# Minibinder designs against a Corynebacterium DUF3263 protein

An arginine in a loop, flanked by lysine and phenylalanine, marked one end of the site on this DUF3263 domain-containing protein from Corynebacterium. The rest lay mainly along a helix bearing proline, leucine and more arginines.

Target sequence: MSQLSEHDKAILELEKKRFVQSGRKEEAIRSLGTTPVRYYQRLNELIDLPLAAEREPLLIARLRRLRERRS

Starting binder, 89 residues: SSLPMTLYAIAVVLTMLYIAIKEGSKELLNLIIRFIKMIIALRKNYRENGEEMPDEALEDSVQTFIMVFLEYRKLRKLRKAKGGKGNNN

Predicted starting complex, target first:
């Protein structure tokens, strides 16, 4: 019944890609119609959202591991 | 990726496949398929950047997969145990 928005899905798809240069990622983020600040704010929410983990279990687990290693 | 790391990844996939088949879990089978697709896509992404997937990236992907697989298996067992109590007795 509940579903992720198209914007949320686009964020998750973008996180699957490897960006060698950080400027390329910023361009991709802005092409989604958002800003880096808003993008990462939503990404942090998505990482802890059960719907996101249900849809992208391996991606979310990787992102959670990366967050934990940095803390 | 080196041959030892690749063999380790293959061994993990085969072990998890055995478990998923033995337990008859489509959910665990789907997770294995997702992992294989993720590795293929990641290797392709590295090659598109003129690189080879390093051992560290493969190792991280395998560790993530193991963690998620065991969590799904644990949750599946808990759901079957709790969800069945009202119906069975």
């Amino acid at each position: 019944m509940s579903q992720l928005s198209e914007h949320d899905k686009a964020i998750l798809e973008l996180e699957k890609k490897r960006f060698v240069q950080s400027g390329r990622k910023e361009e991709a983020i802005r092409s989604l119609g958002t800003t880096p600040v808003r993008y990462y704010q939503r990404l942090n929410e998505l990482i802890d959202l059960p719907l996101a983990a249900e849809r992208e279990p391996l991606l979310i687990a990787r992102l959670r591991r990366l967050r934990e290693r940095r803390s | 990726s080196s041959l030892p790391m690749t063999l380790y990844a293959i061994a993990v996939v085969l072990t998890m496949l055995y478990i998923a088949i033995k337990e008859g879990s489509k959910e665990l089978l789907n997770l294995i398929i997702r992992f294989i697709k993720m590795i293929i896509a990641l290797r392709k992404n590295y090659r598109e950047n003129g690189e080879e997937m390093p051992d560290e990236a493969l190792e991280d992907s395998v560790q993530t997969f193991i963690m998620v697989f065991l969590e799904y298996r644990k949750l599946r067992k808990l759901r079957k145990a709790k969800g069945g109590k009202g119906n069975n007795n």

All structures and binding outcomes here were computed, and none was tested by experiment. Every swap was made in the binder, and each design was built on and compared with the running best.

## Ala11 to Ile, Ser61 to Arg

The first design changed Ala11 to Ile in helix 1 and Ser61 to Arg in helix 3, where neither old residue had lasting target contact. The pair was predicted to strengthen binding greatly and became the running best. Ile11 made no lasting contact either, while Arg61 lay against target Arg62 despite their like charges. Binder Gln63 gained a hydrogen bond to target Arg65, and binder Val68 lost target Pro57. The added packing may have helped, though neither swap was tested alone.

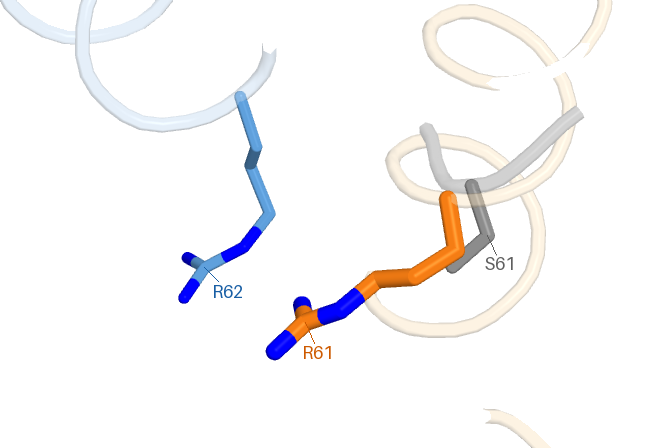
Ser61 to Arg beside target Arg62, with the old side chain gray, the new one orange and target residues blue. Dashes in these pictures mark polar contacts in a single prediction; the discussion ignores those that don't recur across predictions.

## Arg61 to Gln

Swapping Arg61 to Gln replaced the side chain resting on target Arg62. This was predicted to weaken binding and was not kept. Gln61 only grazed Arg62, although binder Arg34 gained a salt bridge to target Glu56. Arginine's reach apparently outweighed the charge repulsion.

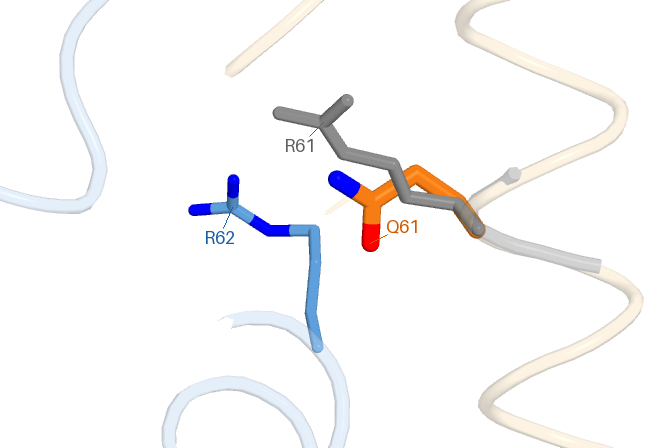
Arg61 to Gln, with target Arg62.

## Val68 to Glu

In helix 3, Val68 sat against target Leu58. Changing Val68 to Glu was predicted to destabilize the complex severely, so valine stayed. Glu68 still met Leu58, probably paying to strip water from its charge beside a nonpolar surface.

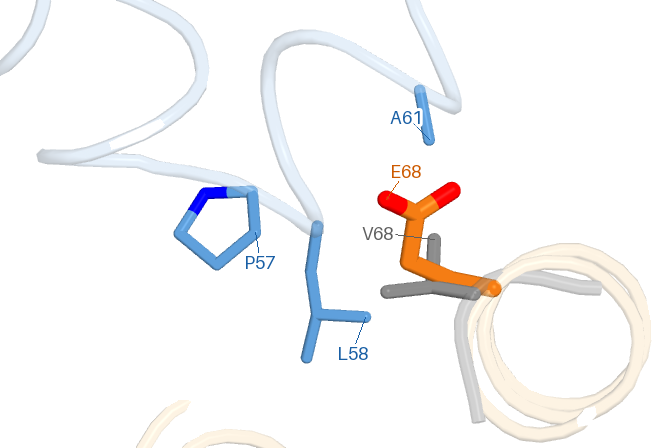
Val68 to Glu, with target Pro57, Leu58 and Ala61.

## Leu31 to Phe, Glu51 to Arg

Leu31 to Phe altered a helix 2 contact with target Leu58, and Glu51 to Arg altered a loop residue salt-bridged to target Arg18. Predicted binding weakened sharply, and both were dropped. The binder could not be placed reliably; crowding at Leu58 or repulsion from Arg18 could have been responsible.

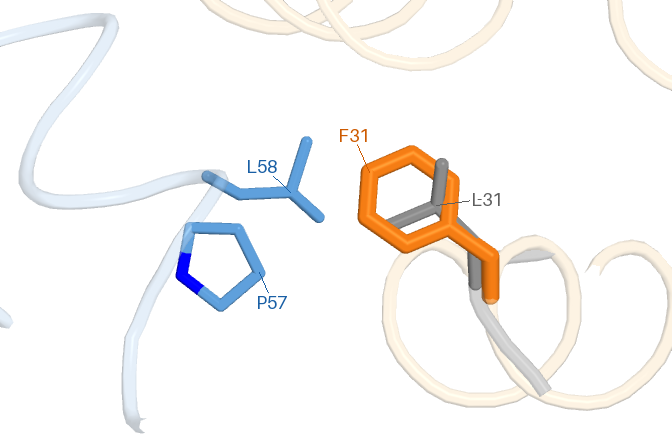
Leu31 to Phe, with target Pro57 and Leu58.

## Tyr46 to Gln

This design swapped Tyr46 to Gln, removing a helix 2 ring that leaned on target Arg18. It was predicted to stabilize the complex and became the running best. Gln46 hardly reached Arg18, but the surroundings shifted. Binder Pro54 met Arg18, and binder Glu51 traded its salt bridge for contact with target Val20, while binder Asn45 and Asn49 lost some packing. The smaller side chain may have let the target loop settle differently.

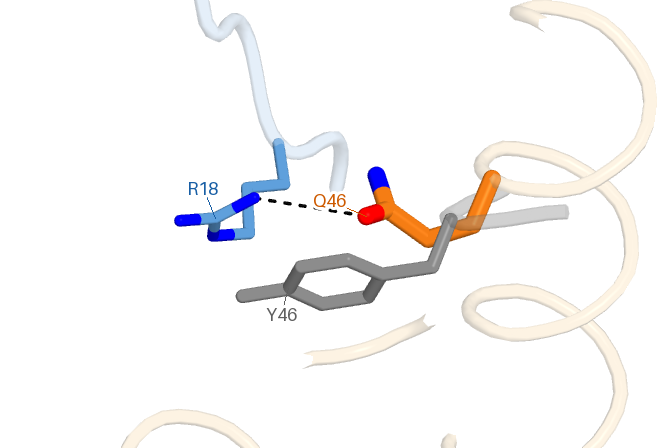
Tyr46 to Gln, with target Arg18.

## Phe65 to Leu

Binder Phe65, in helix 3, touched target Leu58. Swapping Phe65 to Leu left predicted binding essentially unchanged, and the running best stood. Leu65 only brushed Leu58, suggesting that this contact was dispensable.

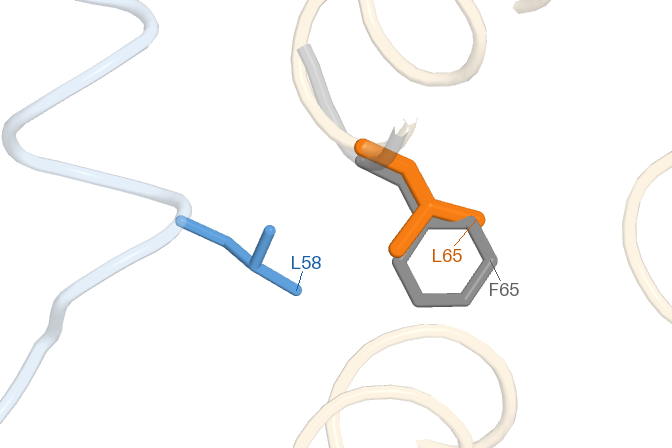
Phe65 to Leu, with target Leu58.

## Arg34 to Tyr, Asp60 to Ser

Arg34 to Tyr replaced a helix 2 residue that touched target Pro57 and hydrogen-bonded to the backbone of target Arg55. Asp60 to Ser replaced a helix 3 residue salt-bridged to target Arg65 and Arg69. Together they were predicted to weaken binding greatly and were discarded. No dependable placement emerged, plausibly because polar anchors on both helices went at once.

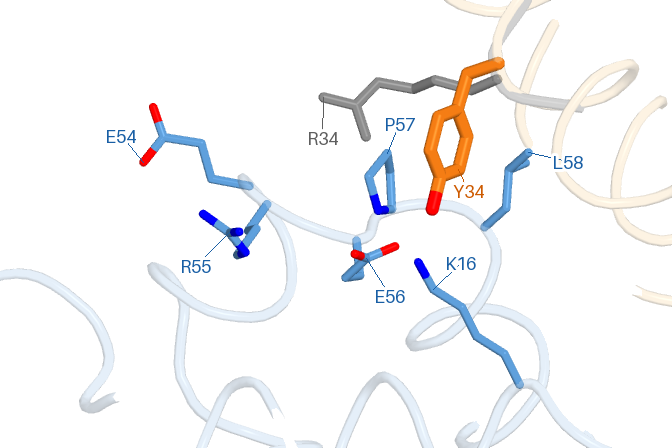
Arg34 to Tyr laid onto the earlier pose, with target Arg55, Glu56, Pro57 and Leu58.

## Glu23 to Asp

Glu23 to Asp shortened a helix 1 residue with no persistent target contact. The complex was predicted to be about as stable, and the swap was not adopted. Asp23 likewise stayed out of the interface.

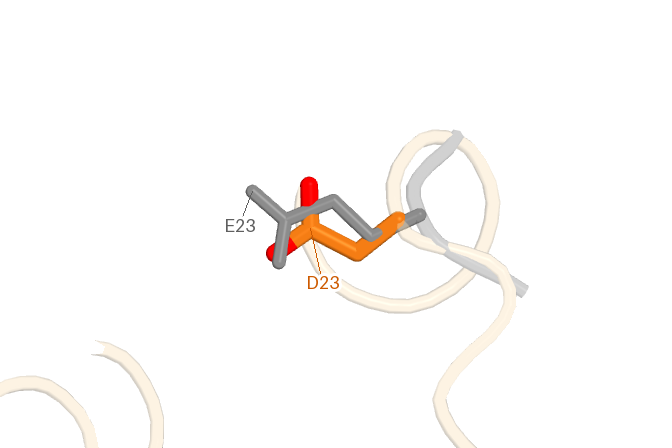
Glu23 to Asp, with no target residue near enough to draw.

## Met38 to Gln, Asn45 to Phe, Asn49 to Gln

Helix 2 received Met38 to Gln, Asn45 to Phe and Asn49 to Gln. On the target, Met38 had touched Leu58, Asn45 had touched Lys17 and hydrogen-bonded to the Arg18 backbone, and Asn49 had skimmed Arg18. The combination was predicted to strengthen binding and became the running best.

Gln38 now met target Lys16, and Phe45 covered target Lys17, Arg18 and Phe19. Gln49 lay along target Phe19 and Val20, hydrogen-bonding to the backbone of Arg18 and Val20. Binder Leu42 also reached target Lys17, and binder Arg34 paired with target Glu56. Fuller coverage of the loop probably helped, but no single swap could be credited.

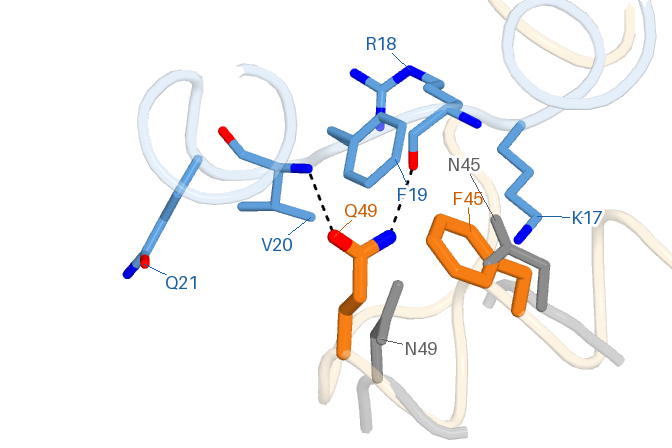
Asn45 to Phe and Asn49 to Gln, with target Lys17 through Gln21.

## Arg34 to Gln, Asp60 to Phe, Phe65 to Tyr

Arg34 to Gln and Asp60 to Phe replaced the partners of target Glu56 and of target Arg65 and Arg69, respectively, while Phe65 to Tyr added a hydroxyl near target Leu58. A large destabilization of the complex was predicted, and none was kept. The binder's position became uncertain, perhaps because neither Gln nor Phe could supply the salt bridges.

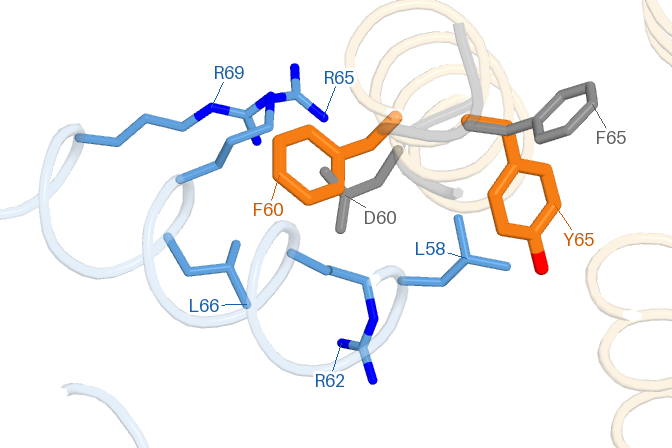
Asp60 to Phe and Phe65 to Tyr laid onto the earlier pose, with target Leu58, Arg62, Arg65 and Arg69.

## Leu31 to Ile, Phe35 to Leu

Leu31 to Ile and Phe35 to Leu reshaped neighbouring contacts with target Leu58. These swaps were predicted to weaken binding substantially and were set aside. The model gave no trustworthy arrangement. Both replacements were nonpolar, so shape presumably mattered too.

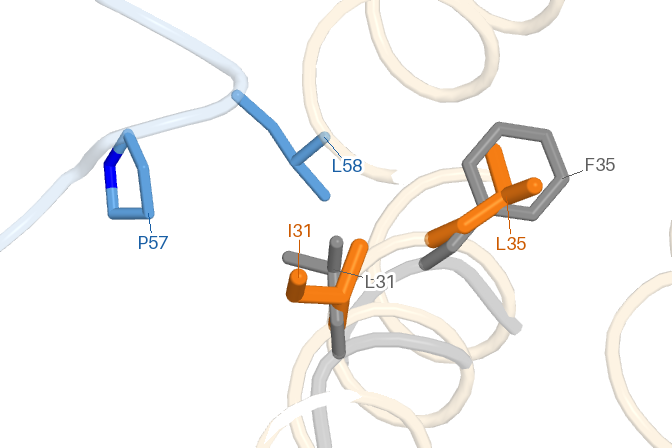
Leu31 to Ile and Phe35 to Leu laid onto the earlier pose, with target Pro57 and Leu58.

## Glu51 to Phe

Glu51 to Phe put a ring where glutamate touched target Val20. Predicted binding neither strengthened nor weakened appreciably, so glutamate remained. Phe51 kept the contact, suggesting that the charge was not needed, although binder Gln49 lost its packing with Val20 and binder Asp60 its bridge to target Arg69.

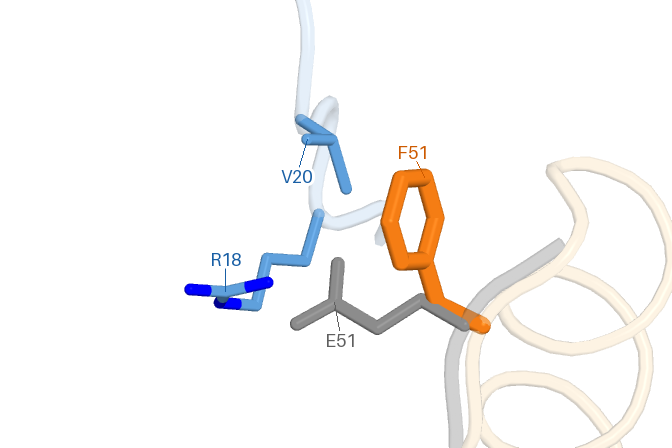
Glu51 to Phe, with target Arg18 and Val20.

## Phe35 to Leu, Arg61 to Tyr

Phe35 to Leu, beside target Leu58, was paired with Arg61 to Tyr, beside target Arg62. The design was predicted to destabilize the complex markedly and was dropped. Leu35 still touched Leu58, but Tyr61 had no regular target contact. Losing the Arg62 contact likely contributed, as with Gln61, and the smaller residue at 35 may have too.

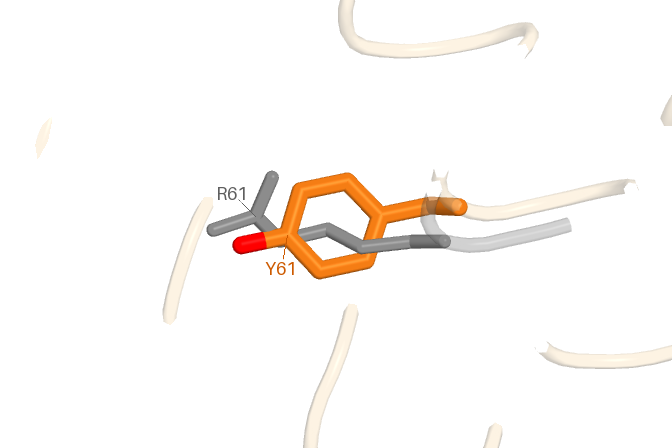
Arg61 to Tyr with the old binder laid onto the new pose and no target residue close enough to draw.

## Gln63 to Ile, Val68 to Glu

Gln63 to Ile changed a residue just brushing target Arg65, and Val68 to Glu changed one against target Leu58. Binding was predicted to weaken greatly, leaving the running best in place. The binder had no clear placement. Glu68 had been costly alone and was the likelier cause.

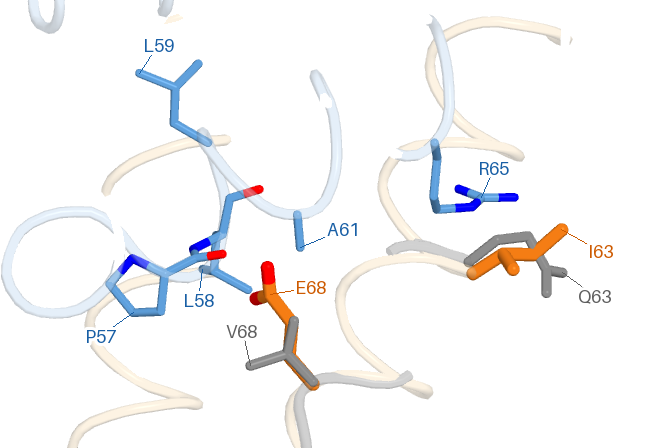
Gln63 to Ile and Val68 to Glu laid onto the earlier pose, with target Pro57, Leu58 and Arg65.

## Val68 to Tyr, Tyr72 to Phe

Val68 to Tyr enlarged a contact with target Leu58, while Tyr72 to Phe trimmed one with target Pro57. The pair was predicted to destabilize the complex and was not retained. Tyr68 reached both target residues, but Phe72 lost its contact. Either the extra bulk or the missing hydroxyl might have unsettled the fit.

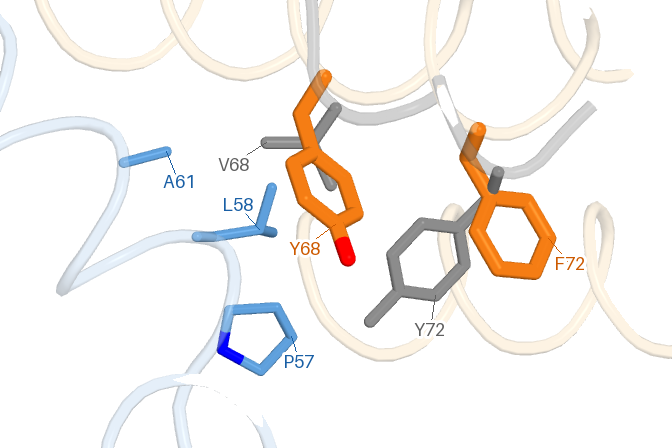
Val68 to Tyr and Tyr72 to Phe, with target Pro57, Leu58 and Ala61.

## Phe45 to Asn, Gln46 to Tyr, Tyr72 to Leu

Phe45 to Asn and Gln46 to Tyr restored starting residues, and Tyr72 to Leu altered the contact with target Pro57. Phe45 had spanned target Lys17 through Phe19, and Gln46 by now hydrogen-bonded to target Arg18 and its backbone. A steep weakening of binding was predicted, so all were discarded. Asn45 bonded to the Arg18 backbone but missed Phe19, Tyr46 made no hydrogen bonds to Arg18, and Leu72 left Pro57. Binder Leu42 and Pro54 also lost the loop, suggesting a looser fit overall.

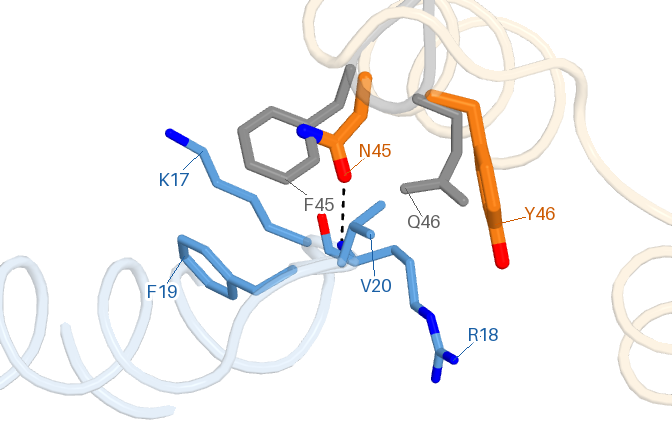
Phe45 to Asn and Gln46 to Tyr, with target Lys17 through Val20.

## Phe45 to Met, Asp60 to Glu

Phe45 to Met replaced the ring over target Lys17 through Phe19, and Asp60 to Glu lengthened the acid bridging target Arg65 and Arg69. These were predicted to destabilize the complex strongly and were not kept. Met45 retained the same neighbours, but Glu60 lost Arg69 and the backbone hydrogen bond to Arg65. Binder Arg34 also lost its salt bridge. Aspartate's shorter length may have suited the arginines better, though Met45 could have shared the blame.

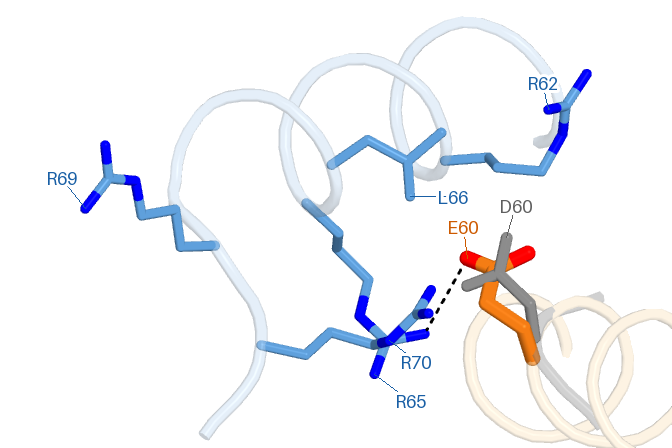
Asp60 to Glu, with target Arg62, Arg65 and Arg69.

## Leu42 to Gly, Gln49 to Ile, Ala57 to Leu

This design combined Leu42 to Gly, Gln49 to Ile and Ala57 to Leu. On the target, Leu42 had touched Lys17 and Arg18, Gln49 had bonded to the loop backbone, and Ala57 had grazed Arg18. Predicted binding weakened dramatically, and the running best stood. Leu57 rested on Arg18, but Gly42 lost contact and Ile49 merely skimmed target Arg24. Isoleucine's side chain cannot hydrogen-bond and glycine tends to loosen helices, so both probably cost something.

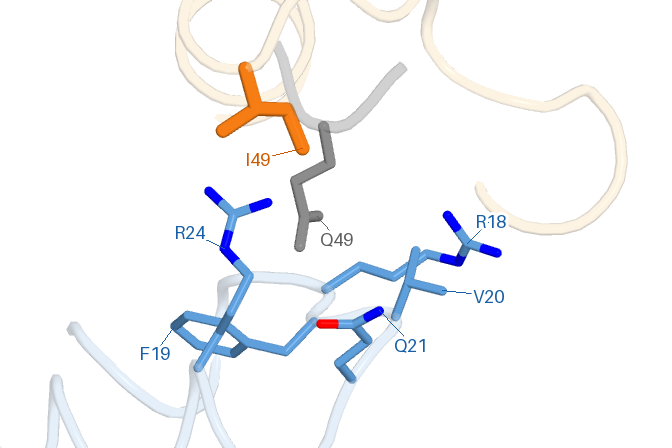
Gln49 to Ile, with target Arg18 through Gln21 and Arg24.

## Phe45 to Trp, Glu51 to Ala

Phe45 to Trp enlarged the ring over target Lys17 through Phe19, and Glu51 to Ala shortened the residue against target Val20. The predicted stability of the complex hardly moved, and neither was adopted. Trp45 kept those contacts and added a hydrogen bond to the target Arg18 backbone, while Ala51 scarcely met Val20. Both swaps may have been neutral, or they may have offset each other.

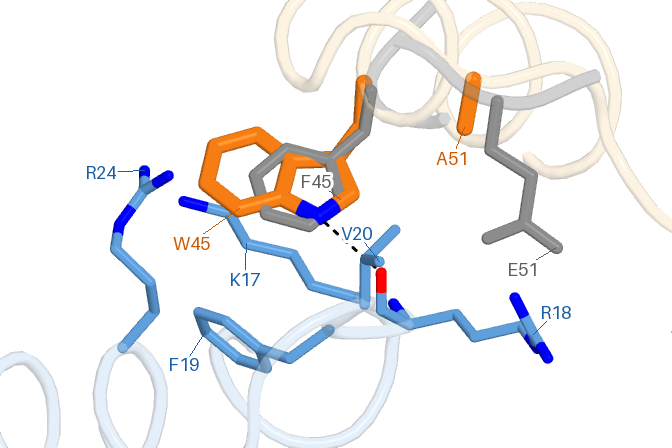
Phe45 to Trp and Glu51 to Ala, with target Lys17 through Val20 and Arg24.

## The final design and what the target favored

The best design carried Ala11 to Ile, Met38 to Gln, Asn45 to Phe, Tyr46 to Gln, Asn49 to Gln and Ser61 to Arg. It was predicted to bind far more strongly than the start, with a confidently modelled interface.

Final sequence: SSLPMTLYAIIVVLTMLYIAIKEGSKELLNLIIRFIKQIIALRKFQREQGEEMPDEALEDRVQTFIMVFLEYRKLRKLRKAKGGKGNNN

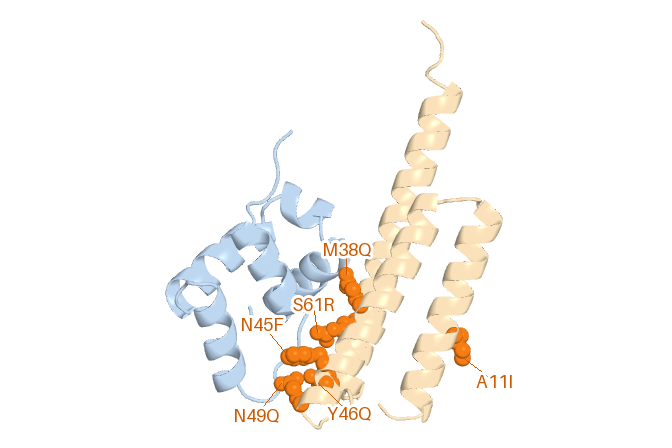
The final complex, with the target pale blue, the binder pale orange and changed side chains as orange spheres.

Around target Pro57 and Leu58, the predictions favored closely fitted, uncharged binder side chains: Leu31, Phe35, Val68 and Tyr72. Along the target's Lys17 to Val20 loop, they favored binder Leu42 and an aromatic ring at 45 for packing, with glutamines at 46 and 49 for hydrogen bonds. Charged contacts came from binder Arg34 at target Glu56 and binder Asp60 at target Arg65 and Arg69, while the long binder Arg61 lay against target Arg62.

Binder positions 23, 51 and 65 tolerated some change. The clearest things to avoid were an acid at 68, glutamine at 61 and tyrosine at 46. Replacing Asp60 or reshaping 31 and 35 was also disfavored, although that evidence came only from combined swaps.